Side-chain replacements in a minibinder against a DUF6876 protein

The target, a DUF6876 domain-containing protein from Alphaproteobacteria, had the sequence: MDKTEIGQFKNELAQFNGAERFYRHPMNQQILFTDGVKFFAERAGAFWLLDILATELNEIRKVEEFIVVRLNVTGSKAVLISDDGNDNVLHTKNISLTDAPEGEWKFYMVVADRDANDRVTMTTIMLPSEY

The starting design, a helical minibinder of 76 residues, had the sequence: MSLREKIEKILKEFFGDEFEEFKKEFKKFLKEGNYSSKSYEKVEKLRDKLEDAFDELFALLSDEEIDEFYKLFFLN

The two are predicted to dock like this:
């Protein structure tokens, strides 16, 4: 994906402004993702990102109401950094090889449901434009 | 029987050896840091074969047992 295609892709992502449909992650039924996130994963070839979020952040999302996820791609490498929205880093992962588009890609993980004992039962992965 | 043994028995009974291959490849995938579309293809194909299997498994487990499943099989 070249610079022009990346710019267009960012514009397309910005058009997602409220999820009408949610998809359940196949390996973690407590993780949902939006239409916009599905579009990102398909176009960027990045369903592996959803797998990382659904597994490595699974305990973290149960105690953090709101998580900012940043995938920073430079050339063929990337860094995945997640924080609580207040500059407190919660999780970092170095990515040695990826073909995801170059740039900074941002997502939110947001608590979507709780049980009667206030335990988190659902977390949604979404684009910032869908928040 | 331990919860780990219960889960492994259910998975082997419903899904055979393909789940053990998936578990091995997925853990390797998470540790190696190679997340290109090509390197992910093997994990994706195994997961796609097992998608209905995961639905069946999670229908048999309580929410607490599902949490233990994630800890036992994906978080090391």
């Amino acid at each position: 994906m070249d610079k022009t295609e990346i710019g267009q892709f960012k514009n397309e992502l910005a058009q997602f402004n409220g999820a009408e449909r949610f998809y359940r992650h196949p390996m973690n039924q407590q993780i949902l993702f939006t239409d916009g996130v599905k579009f990102f994963a398909e176009r960027a070839g990045a369903f592996w990102l959803l797998d990382i979020l659904a597994t490595e952040l699974n305990e973290i999302r149960k105690v953090e109401e709101f998580i900012v996820v940043r995938l920073n791609v430079t050339g063929s490498k990337a860094v995945l950094i997640s924080d609580d929205g207040n500059d407190n880093v919660l999780h970092t992962k170095n990515i040695s090889l990826t073909d995801a588009p170059e740039g900074e890609w941002k997502f939110y993980m947001v608590v979507a449901d709780r049980d009667a004992n206030d335990r988190v039962t659902m977390t949604t992965i979404m684009l910032p434009s869908e928040y | 029987m331990s919860l780990r043994e219960k889960i492994e028995k259910i998975l082997k009974e419903f899904f055979g050896d393909e789940f053990e291959e998936f578990k091995k490849e997925f853990k390797k995938f998470l540790k190696e840091g190679n997340y290109s579309s090509k390197s992910y293809e093997k994990v994706e194909k195994l997961r796609d074969k097992l998608e209905d299997a995961f639905d069946e498994l999670f229908a048999l487990l309580s929410d607490e047992e599902i949490d233990e499943f994630y800890k036992l099989f994906f978080l090391n």

The site centred on a target helix bearing Phe47, Trp48, Ile52 and Thr55 among the acidic Asp51, Glu56 and Glu59. It was flanked by target segments Arg24 to Gln30, where Met27 met a cluster of binder aromatic rings, and Lys93 to Asp99, which paired with a binder loop. All structures and outcomes described here were computed, and none was verified experimentally. Each mutant was made from, and compared with, the best design so far, termed the template. Residues belong to the binder unless assigned to the target.

The Leu30Arg mutant was assessed first, and its predicted binding was much stronger than that of the starting design. In helix 2, the leucine had offered only a backbone hydrogen bond to target Lys93. Arginine kept this and added a salt bridge to target Glu56, suggesting that a long, positive side chain suited the acidic helix. The replacement was carried forward.

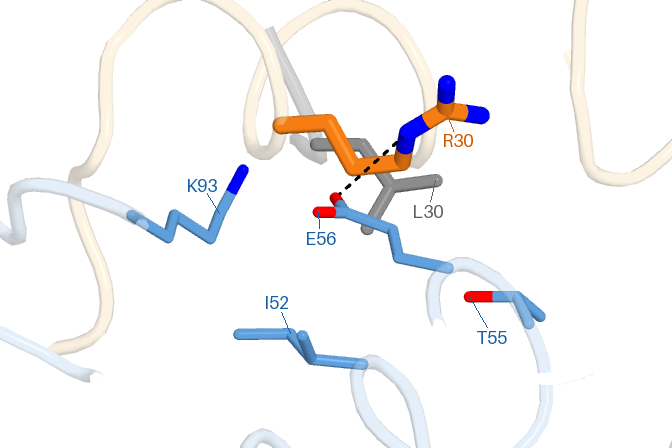
Leu30Arg, with the old side chain in gray, the new one in orange, and target Ile52, Thr55, Glu56 and Lys93 in blue. Here and below, any dashes link polar atoms that lie close in one sampled model; the text counts only contacts that most of the models share.

Phe54Tyr + Asp55Glu left the design a weaker binder in the prediction. In helix 3, the ring at position 54 moved from target Met27 to Pro26, hydrogen bonding to the proline's backbone, while the longer acid at 55 lost the salt bridge to target Arg24. Although both replacements were conservative, either may have spoiled the local fit.

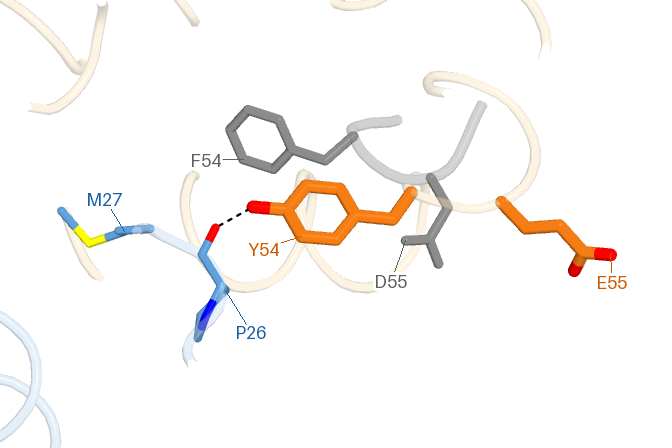
Phe54Tyr + Asp55Glu near target Pro26 and Met27, with the old binder superimposed on the new pose.

Checked computationally, Glu44Pro + Glu51Gln appeared to be a large step backward. Gln51 still lay against target Pro26, and Pro44 gave up only glancing contacts with target Phe47 and Trp48. These small differences explained little. Proline, which lacks a backbone amide hydrogen, may instead have disrupted helix 3.

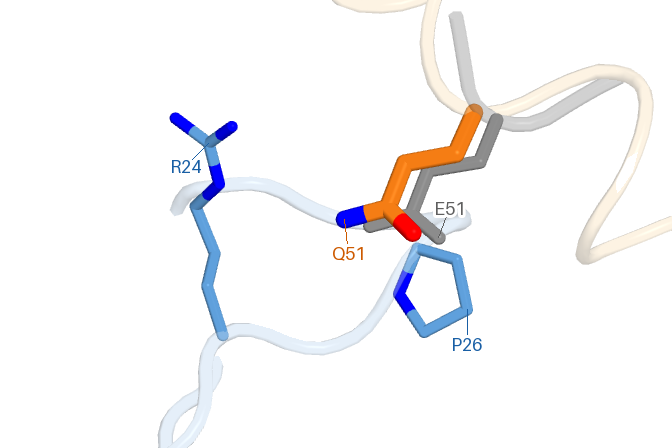
Glu51Gln beside target Arg24 and Pro26.

For Gly33Phe + Tyr40Val, modelled binding was far weaker than that of the template. In the loop, Phe33 reached target Lys93 but lost glycine's backbone hydrogen bond to target Leu97. In helix 3, Val40 only grazed target Trp48 and could not reproduce tyrosine's hydrogen bond to target Asp51. Either loss could have been responsible.

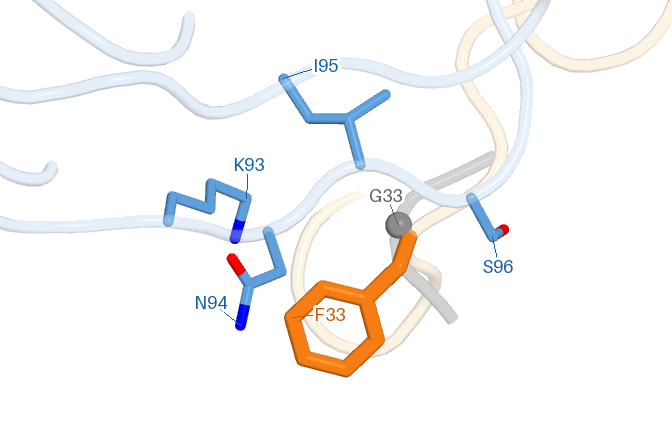
Gly33Phe beside target Lys93, Asn94, Ile95 and Ser96.

Phe58Gln made the design a much weaker predicted binder. The helix 3 phenylalanine had rested against target Gln29, whereas glutamine found no lasting partner. Phe54 also parted from target Met27, and Asp55 from target Arg24, implying that the ring helped to seat this end of the helix.

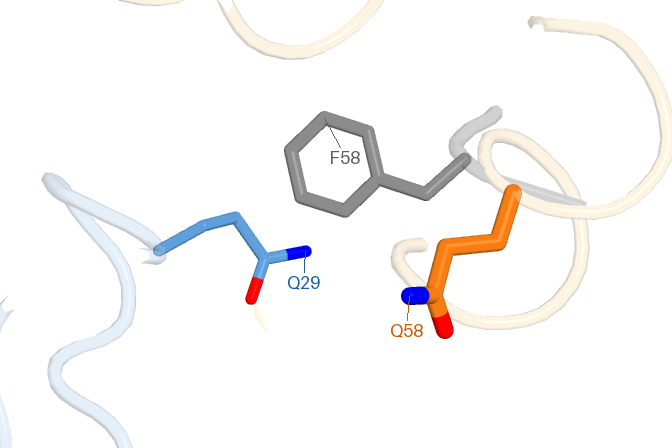
Phe58Gln near target Gln29, with the old binder superimposed on the new pose.

In silico, Glu44Val looked like a substantial loss. Valine gave up the marginal contacts with target Phe47 and Trp48, which seemed too little to explain the result. Like proline, the β-branched valine is a poorer helix former than glutamate, so helix 3 may again have suffered.

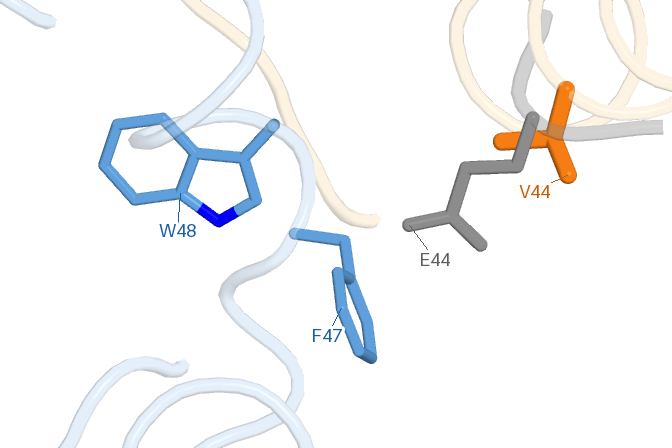
Glu44Val beside target Phe47 and Trp48.

When Arg47Gly + Phe54Trp was assessed, its computed binding fell far below the template's. Glycine removed a helix 3 side chain that had lain across target Pro26 and Met27 and formed a salt bridge with target Asp51, and the binder shifted on the site. Trp54 preserved contact with target Met27, making the missing arginine the likelier cause.

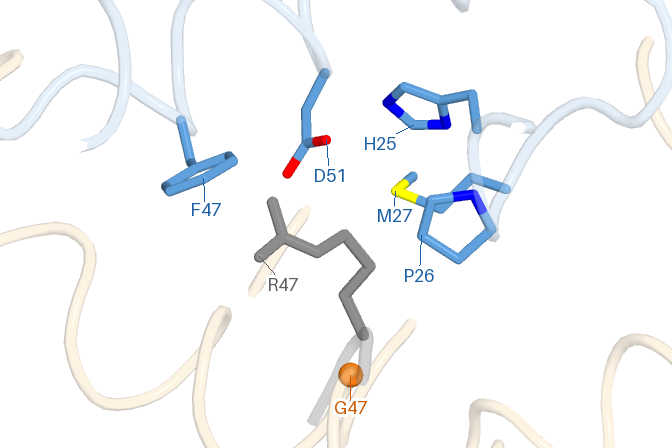
Arg47Gly among target His25, Pro26, Met27, Phe47 and Asp51.

Lys23Leu + Glu64Asp yielded a stronger predicted binder. Neither position, in helices 2 and 4 respectively, engaged the target consistently before or after. Elsewhere, Asp55 gained a hydrogen bond to target Gln29, and Tyr70 moved its hydrogen bond from the backbone of target Gln29 to that of Met27. The benefit was presumably indirect and could not be assigned to either replacement. Both entered the template.

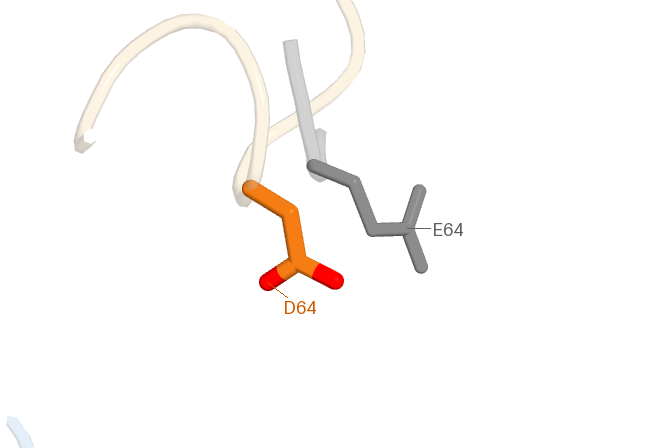
Glu64Asp, with the old binder superimposed on the new pose and no target residue near enough to draw.

On calculation, Arg30Ile + Glu32Arg appeared to be a major setback. These helix 2 positions kept their backbone hydrogen bonds to target Lys93 and Ser96. Isoleucine could not pair with target Glu56, which would fit the earlier advantage of arginine over leucine. However, that salt bridge was not evident in the current template, and Arg32 may have shared the blame.

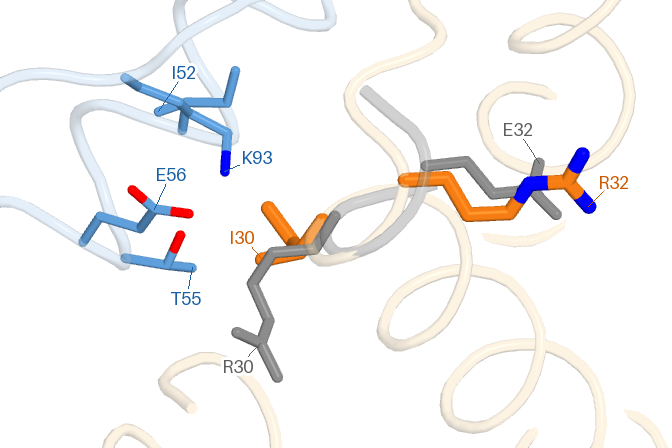
Arg30Ile + Glu32Arg with target Ile52, Thr55, Glu56 and Lys93.

The Arg47Gln mutant was predicted to bind far more weakly than the template. It could not be placed reliably on the target, so its contacts were unknown. Shorter than arginine and uncharged, glutamine could not supply the salt bridge to target Asp51, which suggested that this charge pair anchored the interface.

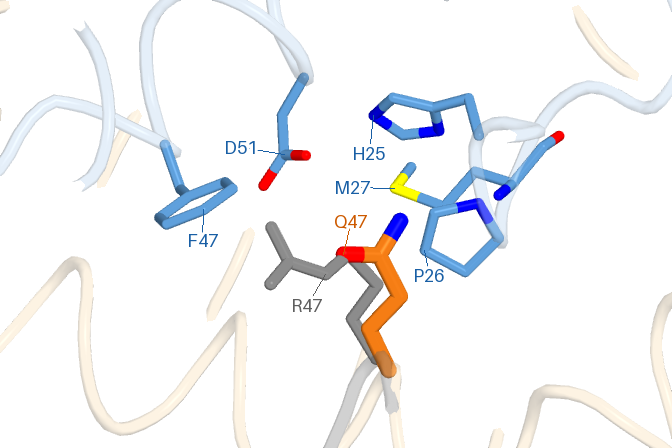
Arg47Gln superimposed on the earlier pose, near target Pro26, Met27 and Asp51.

Glu51Pro + Tyr70Asn left a much weaker binder in the model. Pro51 lost a salt bridge to target Arg24 and probably strained helix 3. In helix 4, tyrosine had touched target Asn28, Thr55 and Asn58 and hydrogen bonded to the backbone of target Met27, whereas the small asparagine merely brushed target Asn58. The two effects could not be separated.

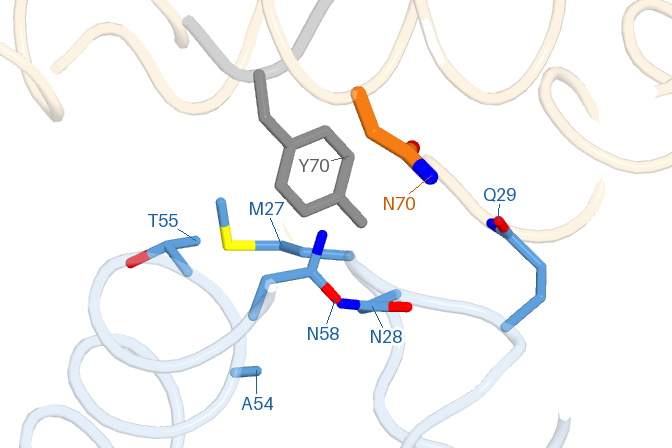
Tyr70Asn among target Met27, Asn28, Thr55 and Asn58.

Examined computationally, Asp63Leu seemed to make little difference. Both side chains only skimmed target Gln30 from helix 4, so this peripheral position apparently had little need of its charge. The template retained aspartate.

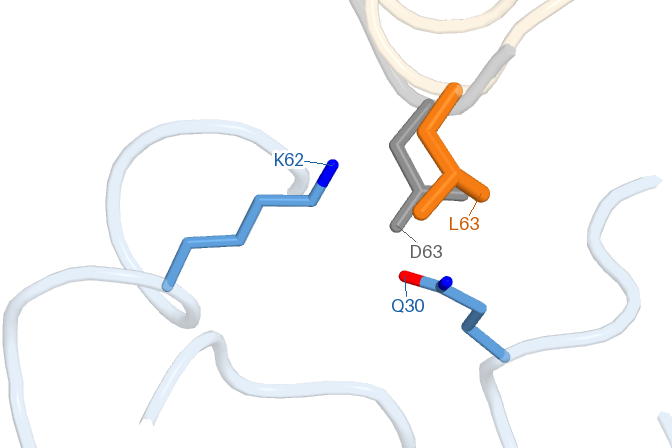
Asp63Leu beside target Gln30 and Lys62.

For Leu75Met, expected binding was on par with the template's. Near the end of helix 4, methionine touched target Thr55 and Glu56 more lightly than leucine had. New contacts elsewhere, including Phe26 against target Asp51, may have compensated. The replacement was not kept.

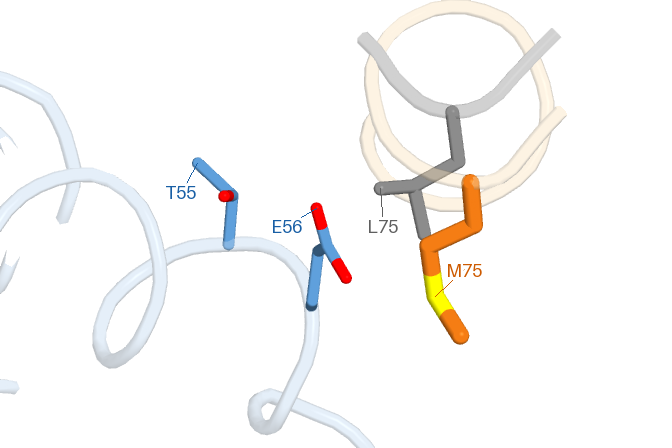
Leu75Met beside target Thr55 and Glu56.

Tyr40Ile + Asp63Gly produced a weaker predicted binder. Isoleucine still leaned on target Trp48 but, like valine, lacked the hydroxyl needed to bond with target Asp51. Gly63 lost only a faint contact with target Gln30. The missing tyrosine was thus the more plausible cause, although glycine may also have loosened helix 4.

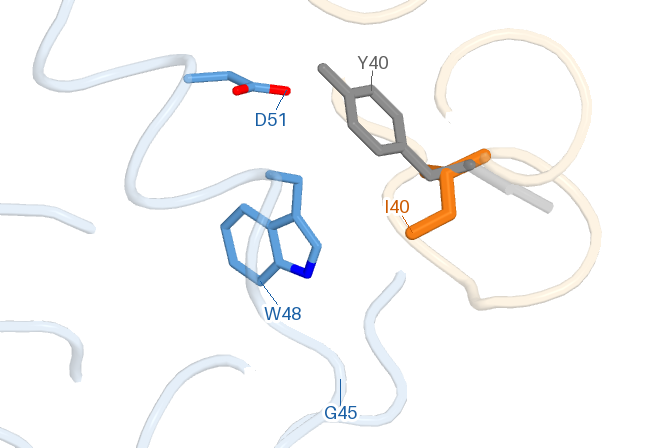
Tyr40Ile beside target Gly45, Trp48 and Asp51.

Tested in silico, Glu44Leu + Tyr70Ile looked like an improvement. Leu44 settled against target Phe47, which glutamate had scarcely reached, and unlike valine or proline, leucine is well suited to a helix. Ile70 surrendered the hydrogen bond to target Met27 but, unlike asparagine, maintained packing with target Asn28, Thr55 and Asn58. Nonpolar contact at either position may have supplied the gain, and the pair was carried forward.

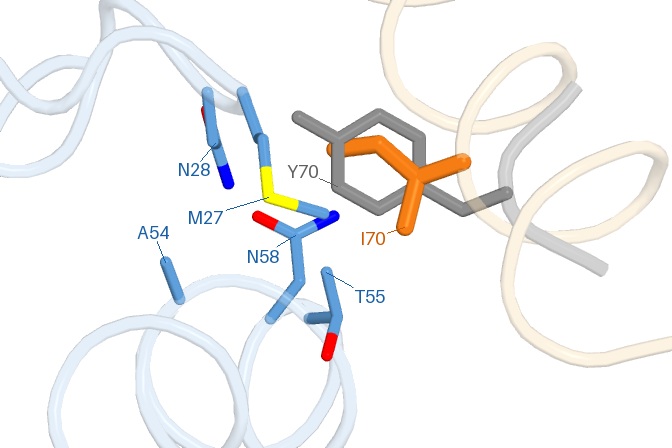
Tyr70Ile among target Met27, Asn28, Thr55 and Asn58.

With Tyr35Phe + Arg47Lys, computed binding roughly matched that of the new template. In the loop, Phe35 nestled among target Trp48, Ile52, Lys93 and Ile95 as tyrosine had, suggesting that the hydroxyl was dispensable. Lys47 preserved the contacts with target Pro26 and Met27 and the salt bridge to target Asp51, consistent with a need for length and positive charge. The template was unchanged.

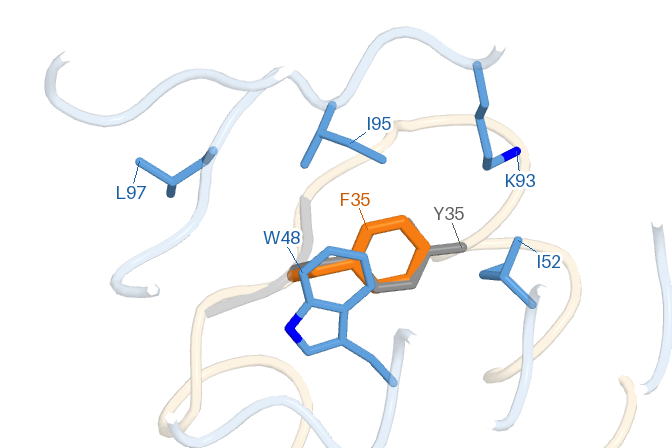
Tyr35Phe among target Trp48, Ile52, Lys93, Ile95 and Leu97.

Ser37Asn + Ser39Ala left the design with weaker predicted binding. At the start of helix 3, Ser37 had touched target Gly45 and bonded to target Asp99 through both backbone and side chain. Asparagine kept the backbone bond but lost the side-chain bond and the glycine contact. Position 39 had no persistent partner in either form, so the loss more probably arose at 37.

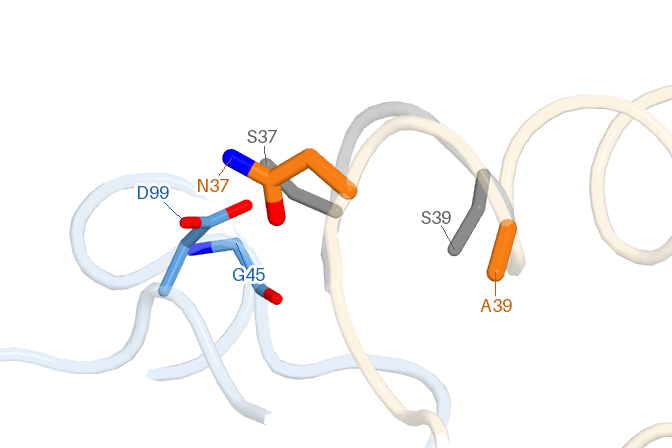
Ser37Asn + Ser39Ala near target Gly45 and Asp99.

The best design overall carried Lys23Leu + Leu30Arg + Glu44Leu + Glu64Asp + Tyr70Ile. It was predicted to bind far better than the starting design, through a confidently modelled interface, and had the sequence: MSLREKIEKILKEFFGDEFEEFLKEFKKFRKEGNYSSKSYEKVLKLRDKLEDAFDELFALLSDDEIDEFIKLFFLN

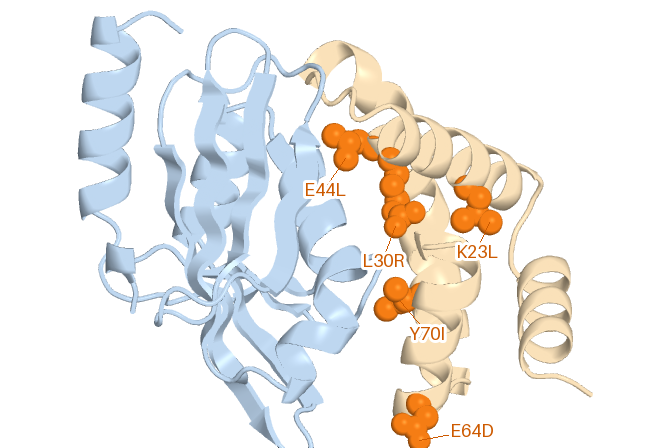
The final complex, with the target in pale blue, the binder in pale orange and the side chains that differ from the start as orange spheres.

Taken together, the predictions favored a binder that supplied partners for the target's acidic residues. This meant arginine or lysine at 47 for target Asp51, and arginine at 30 near target Glu56. Less directly, double mutants supported Tyr40 for target Trp48 and Asp51, Ser37 for target Asp99, and Gly33 for backbone pairing with target Ser96 and Leu97.

Around these polar contacts, the predictions favored hydrophobic packing: Phe58 against target Met27 and Gln29 and, as a pair, Leu44 against target Phe47 and Ile70 against target Asn28, Thr55 and Asn58. Either tyrosine or phenylalanine served at 35, while position 63 tolerated leucine and 75 methionine. The predictions disfavored a neutral residue at 47, glutamine at 58 and valine at 44, as well as the mutants that shortened Tyr40 or introduced proline or glycine into the interface helices.